A nanobody against a DUF3846 domain-containing protein from Micrococcaceae

The starting design was a nanobody that lay across helices and loops of its target, a DUF3846 domain-containing protein, using all three CDRs and part of its framework. All structures and binding effects here were predicted by computer, not measured.

Target sequence: MQAAIIPADRTQPIRFEEITPDLETLQSLAGGDIQLVGLRPYSMNMYLNENGKLEALPANPRATVLCHWSEAIRADDFICGDAIILGPIDDDGEETGLRDVQVDWLRRFEAENSAPAATEQQ

Starting design: EVQLVESGGGLVQPGRSLTLSCAASGFTVDDYLMGWYRQAPGKQRELVAAIDGDLTFYADSVKGRFTISRDNAKNSIYLQMNSLRPEDTALYYCAALASVGKGFTYWGQGTQVTVSS

Structure prediction before any mutation:
Amino acid sequence: MQAAIIPADRTQPIRFEEITPDLETLQSLAGGDIQLVGLRPYSMNMYLNENGKLEALPANPRATVLCHWSEAIRADDFICGDAIILGPIDDDGEETGLRDVQVDWLRRFEAENSAPAATEQQ
Amino acid sequence: EVQLVESGGGLVQPGRSLTLSCAASGFTVDDYLMGWYRQAPGKQRELVAAIDGDLTFYADSVKGRFTISRDNAKNSIYLQMNSLRPEDTALYYCAALASVGKGFTYWGQGTQVTVSS
Repeated sequence: MQAAIIPADRTQPIRFEEITPDLETLQSLAGGDIQLVGLRPYSMNMYLNENGKLEALPANPRATVLCHWSEAIRADDFICGDAIILGPIDDDGEETGLRDVQVDWLRRFEAENSAPAATEQQ
Repeated sequence: EVQLVESGGGLVQPGRSLTLSCAASGFTVDDYLMGWYRQAPGKQRELVAAIDGDLTFYADSVKGRFTISRDNAKNSIYLQMNSLRPEDTALYYCAALASVGKGFTYWGQGTQVTVSS
């Protein structure tokens, strides 16, 4: 199923990959035991390392912004480490992939983040 | 000692502009995810705009009207607010999020923006 990978390293782009969403794959992508955070306004779920702060993983600005816009975490909280984005859990409790609308939304999100409007004093 | 000092709020008519400023001390703004948040009465605090390195983020409600920027020489961030609307009325906060896995967040005291006829 279609997933998005949002690296904590802001120099690396958001990747879109076909994955099998088993526990081992998600743990490998997150770098440890996983936690799920719901991005309900966007019909997406985010997986991340549940111990990311304890392991001193780098902050993930893009994931943090998505969680704040979703009100999925407190405004004074933040996300650490790489994040994996999937679709919502279905009525049978199964993982779902990103649909074209969510992929398009994430591509626009990344593209708008690269806009050079008034971000520099030259 | 870490400080964030906001300024530039005020009462303005719809369609006018304001520039908010946030001067930081005790840390380097370029090392952090920096953001402007706002809170209207009876509502939750929301992220309006953020900057981290060369990345900028804008809430859909402000895209095309608001611009976040950073001046590393003054260790400050700014929010240029154009085409202000009554729904932009809120207390605006500057915030710094940690750039490392050990979490802390710093908040300013807030500066009031009121958009009214």

With each chain numbered sequentially, the binder's CDR2 residue Phe57 sat among target Arg62, Val65, Trp69, Phe109 and Asn113. From the framework, Tyr37 hydrogen-bonded to target His68, Leu47 lay against target Val65, His68 and Trp69, and Trp107 covered target Ala75 and Asp76. Binder Asp52 and Lys63 formed salt bridges with target Arg10 and Glu112, respectively.

The first design had asparagine in place of Leu55, a CDR2 residue resting on target Arg10 and Asn113. For binding, the change was predicted to be neutral, and the start remained the working design. Asparagine met target Ser114 instead, perhaps an even trade.

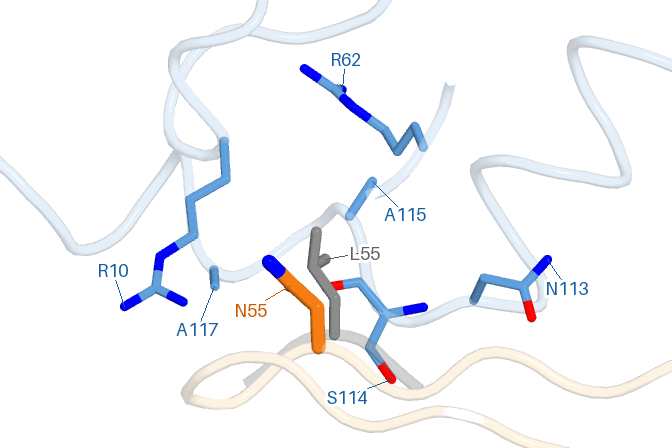
Asparagine (orange) in place of Leu55 (gray), with target residues in blue, including Arg10, Asn113 and Ser114. Only one of the repeated predictions is pictured each time, with dashes for its possible hydrogen bonds; the text follows the consensus of the predictions, so the two can differ.

Next came alanine in place of Asp54, which grazed target Asn113 from CDR2. Given this change, binding was expected to be unaltered, and it was not kept. Alanine only brushed target Asn113 and Pro116, suggesting that neither side chain contributed much.

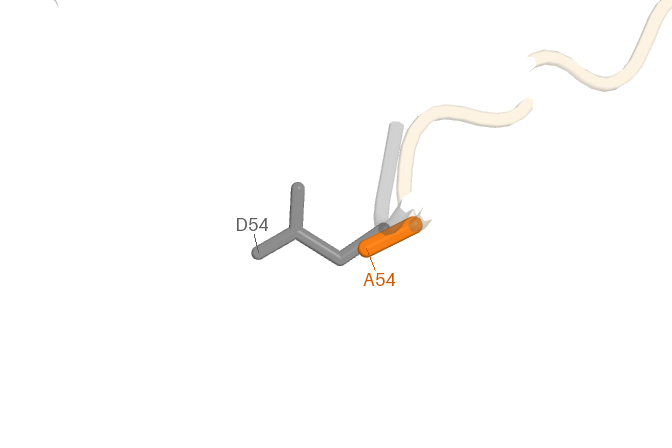
Alanine in place of Asp54, with no target residue close enough to draw.

The third design combined phenylalanine in place of Leu33 (CDR1) with leucine in place of Ala59 (CDR2). Leu33 had contacted target Pro61 and Thr64, while the alanine scarcely reached target Trp69. This variant showed improved predicted binding and became the working design. Phe33 lay against target Pro61 and Val65, Leu59 settled on target Trp69, and binder Leu97 took over from Ala98 against target Phe78. Larger nonpolar side chains probably covered this hydrophobic surface more fully, though neither change was tested alone.

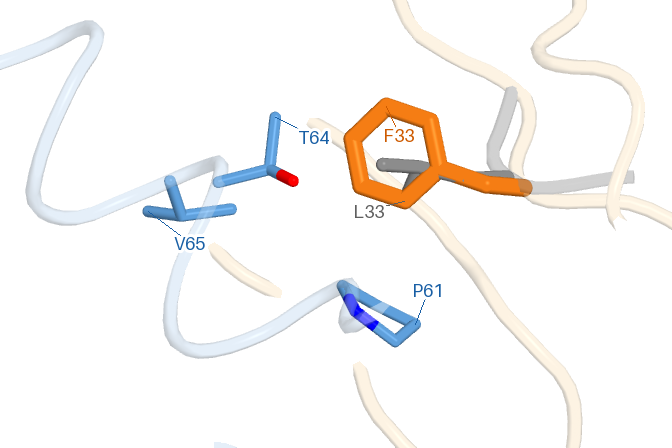
Phenylalanine in place of Leu33, with target Pro61, Thr64 and Val65.

Leucine in place of Tyr58 (CDR2) was then paired with arginine in place of Val100 (CDR3). The tyrosine had skimmed target Trp69, and the valine had no lasting contact. In a word, the prediction was better, and both changes were carried forward. Leu58 still only skimmed the tryptophan and Arg100 found no stable partner, so the contacts did not explain the gain.

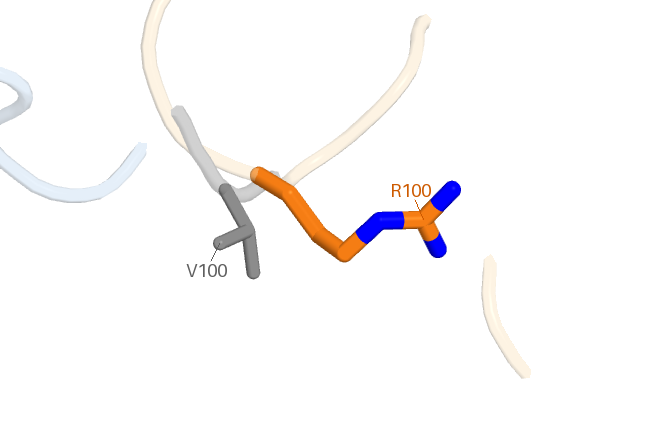
Arginine in place of Val100, with no target residue near enough to show.

In CDR3, glutamine went in place of Leu97, which leaned on target Phe78, and tyrosine in place of Gly101, which grazed target Ala56 and Leu57. With this pair, predicted binding stayed where it was, as did the working design. Gln97 kept the Phe78 contact and hydrogen-bonded to the backbone of target Asp77, while Tyr101 met target Ala56. The cost of taking polar groups out of water may have offset these additions.

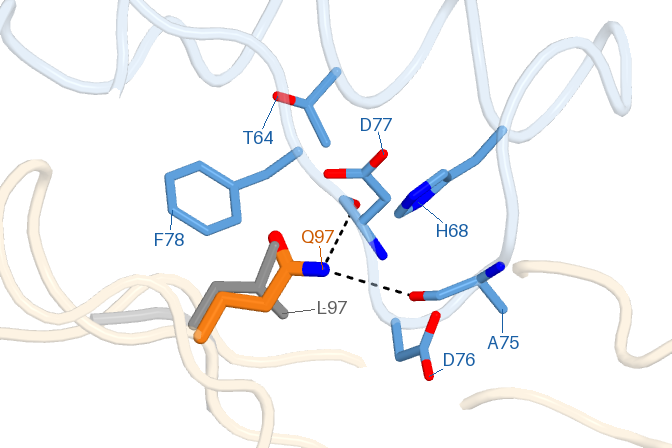
Glutamine in place of Leu97, with target residues including Asp77 and Phe78.

Another design put alanine in place of both Leu59, which rested on target Trp69, and Gly103, a CDR3 residue just reaching target Phe78. For binding, the pair was computed to be detrimental, and it was dropped. Each alanine contacted the corresponding ring, but binder Asp54 lost a backbone hydrogen bond to target Ala115. Thinner coverage of the tryptophan or a less flexible CDR3 could have been responsible.

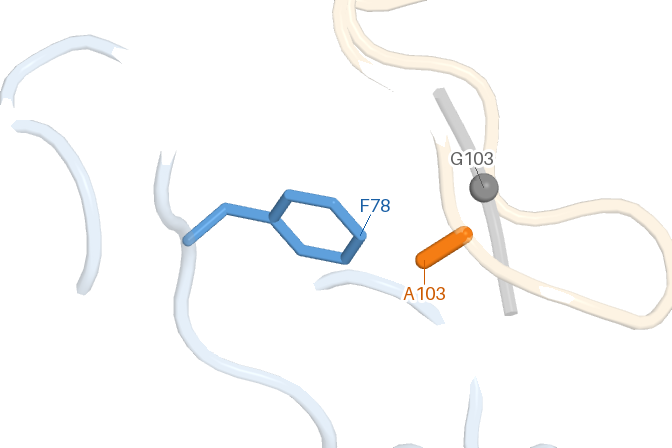
Alanine in place of Gly103, with target Phe78.

Tyrosine in place of Ser99 came with tryptophan in place of Lys102, at CDR3 positions that lightly touched target Ala59 and Phe78, respectively. Given these changes, expected binding was about the same, and neither was adopted. Tyr99 held no consistent contact and Trp102 only brushed target Lys53 and Phe78, so the added rings apparently found nothing to fill.

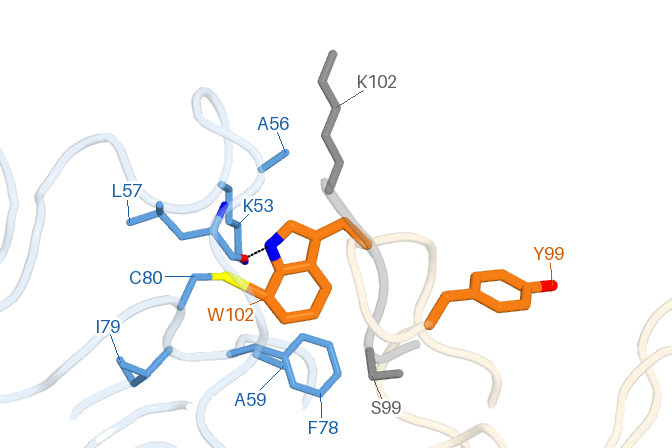
Tyrosine in place of Ser99 and tryptophan in place of Lys102, with target residues including Lys53, Ala59 and Phe78.

The next design had arginine in place of Thr56, which grazed target Glu112 and Asn113 from CDR2, and leucine in place of Phe57, whose partners included target Arg62 and Trp69. The variant showed greatly reduced predicted binding and was set aside. Arg56 gained a salt bridge to target Glu120 and a backbone hydrogen bond to target Asn113. However, the leucine missed target Arg62 and Trp69, and binder Asp54 lost its bond to target Ala115. The new polar contacts seemingly could not make up for the missing ring.

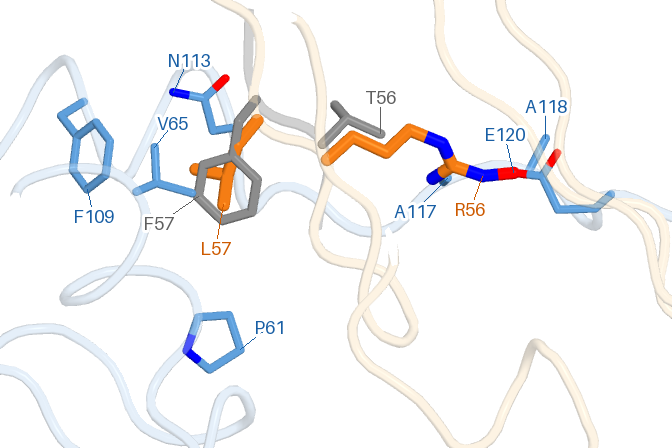
Arginine in place of Thr56 and leucine in place of Phe57, with target residues including Val65, Phe109, Asn113 and Glu120.

Threonine was then tried in place of Ser99, which had only a glancing contact with target Ala59. Put in one word, predicted binding was better, and this became the working design. Thr99 formed a backbone-to-backbone hydrogen bond with that alanine. Threonine's branched side chain restricts the backbone, and may have held CDR3 in a shape suited to pairing with the target loop.

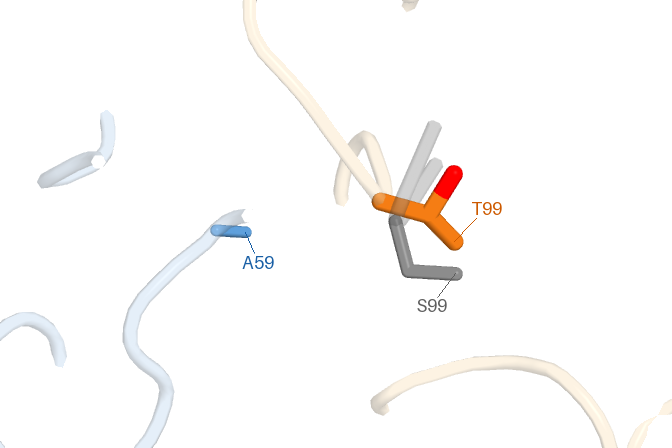
Threonine in place of Ser99, with target Ala59.

Leucine in place of Phe57 returned alongside lysine in place of Gly101. The ring still had its original partners, and the glycine now shared a backbone hydrogen bond with target Leu57. When it came to this pair, modelled binding got much worse, and neither change was kept. The new leucine lost target Trp69, as did binder Leu47, and Lys101 had no lasting contact. Poorer packing and the broken backbone bond probably both mattered.

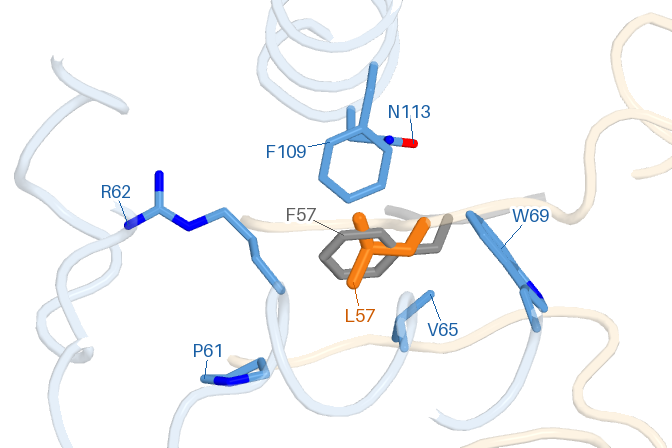
Leucine in place of Phe57, with target residues including Arg62, Val65, Trp69 and Phe109.

Isoleucine in place of Phe57, at the patch around target Val65, was combined with serine in place of Thr99, the partner of target Ala59. For binding, this was predicted to be strongly detrimental, and the working design stood. Ile57 missed target Phe109, Ser99 lost the backbone bond, and binder Phe33, Tyr37 and Leu47 each gave up some of their earlier packing. Undoing the threonine likely explained part of the loss, and a branched side chain may have fitted less well than a flat ring.

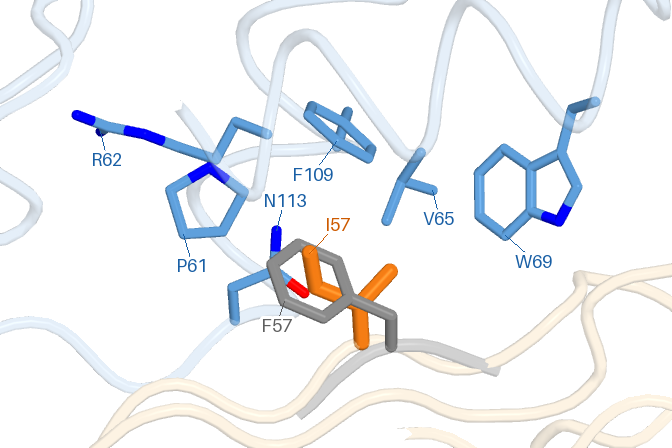
Isoleucine in place of Phe57, with target residues including Val65, Trp69 and Phe109.

From the same starting contacts, serine went in place of Phe57 and phenylalanine in place of Thr99. Given these changes, binding was expected to be sharply diminished, and they were discarded. The binder shifted on the target. Ser57 hydrogen-bonded to target Asn113 but lost Arg62 and Phe109, while Phe99 lay on target Ala59 and Pro61 without the backbone bond. A small polar group was probably poor cover for the largely hydrophobic patch.

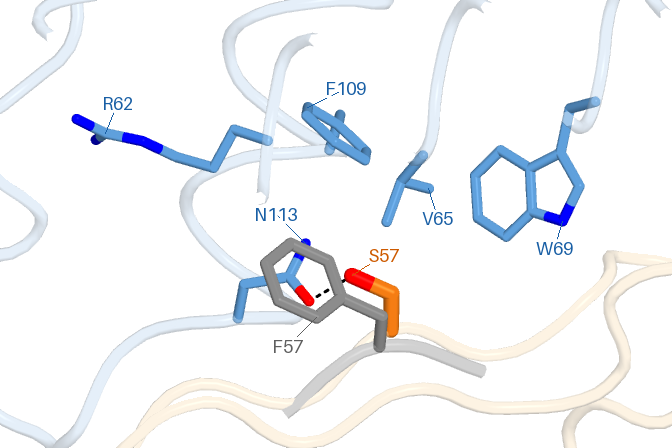
Serine in place of Phe57, with target Arg62, Val65, Trp69, Phe109 and Asn113.

Serine was next put in place of Leu55, which by now rested on target Arg10 and Arg62. The variant showed reduced predicted binding and was not retained. Serine left both arginines for target Asn113. Leucine can pack along arginine's carbon chain, and its Arg62 contact, absent at the start, might explain why replacing it mattered here when asparagine had been tolerated earlier.

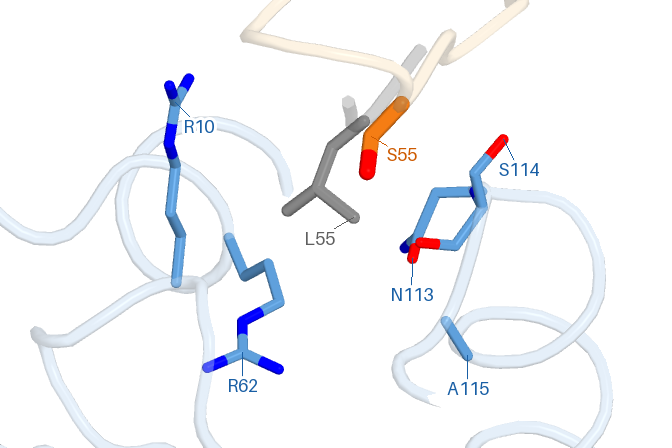
Serine in place of Leu55, with target residues including Arg10, Arg62 and Asn113.

Lysine in place of Leu59, against target Trp69, accompanied leucine in place of Gly101, the backbone partner of target Leu57. The prediction, in a word, was worse, so both were dropped. Lys59 still met the tryptophan, but Leu101 made no stable contact and binder Leu55 lost target Arg62. The CDR3 bond may have required glycine's flexibility, which would fit tyrosine having been tolerated before that bond appeared.

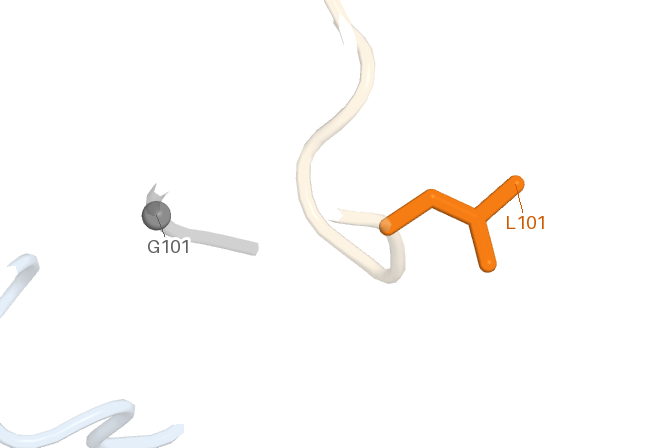
Leucine in place of Gly101, with the old binder laid onto the new pose and no target residue close enough to draw.

In CDR2, glycine went in place of Thr56, which brushed target Glu112 and Asn113, and isoleucine in place of Leu58, which skimmed target Trp69. With these changes, computed binding got worse, and the working design was unchanged. Both positions remained marginal, so their contacts offered no explanation, though glycine may have loosened the backbone beside binder Phe57.

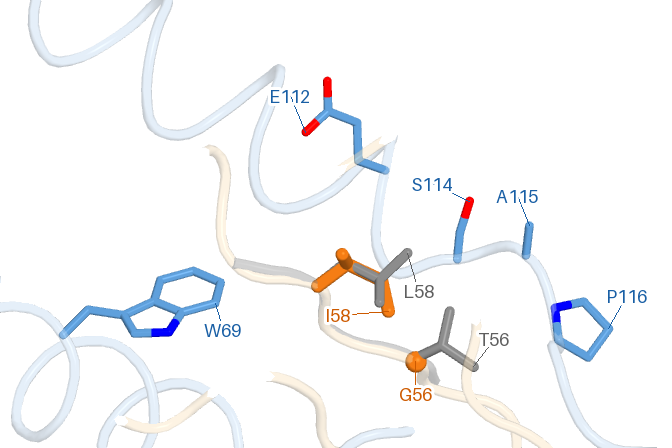
Glycine in place of Thr56 and isoleucine in place of Leu58, with target residues including Trp69, Glu112 and Ala115.

Lysine in place of Leu55, against target Arg10 and Arg62, was paired with glutamate in place of Thr56, near target Glu112 and Asn113. For binding, the combination was predicted to be detrimental, and it was not kept. Lys55 traded the arginines for a salt bridge with target Glu110, while Glu56 stayed peripheral. Lost packing, or like charges near each new side chain, may have outweighed the bridge.

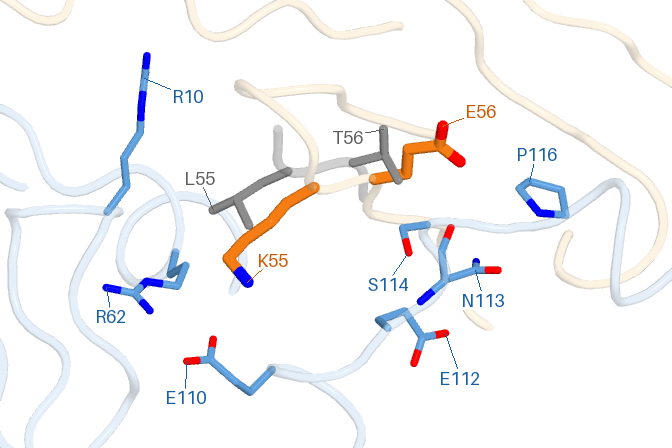
Lysine in place of Leu55 and glutamate in place of Thr56, with target residues including Arg10, Arg62, Glu110 and Glu112.

The best design overall carried Phe33, Leu58, Leu59, Thr99 and Arg100. It was predicted to bind far better than the start, with a confidently modelled interface.

Final design: EVQLVESGGGLVQPGRSLTLSCAASGFTVDDYFMGWYRQAPGKQRELVAAIDGDLTFLLDSVKGRFTISRDNAKNSIYLQMNSLRPEDTALYYCAALATRGKGFTYWGQGTQVTVSS

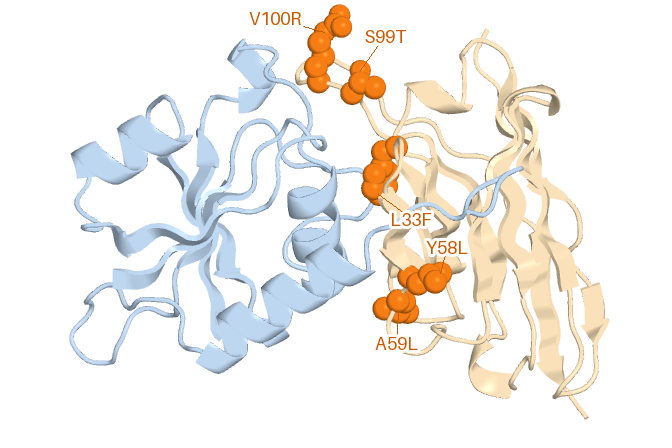
The final complex, with the target pale blue, the binder pale orange and side chains that differ from the start as orange spheres.

Above all, the predictions favored phenylalanine at binder position 57, against target Arg62, Val65, Trp69 and Phe109. Every design without that ring fared far worse, although each carried a second change. Around it they favored nonpolar bulk: Leu55 on the target arginines, and Phe33 and Leu59, which arrived together, on the helix from target Pro61 to Trp69. Binder Tyr37, Leu47, Asp52, Lys63 and Trp107 supported the interface but were never varied, and the benefit of Leu58 with Arg100 remained unexplained.

In CDR3, the predictions favored Thr99 and probably Gly101, whose backbones paired with target Ala59 and Leu57. Added aromatic rings in this loop brought no predicted gain. The changes to avoid were those that gave up CDR2 packing or CDR3 backbone pairing, even in exchange for a new salt bridge or hydrogen bond.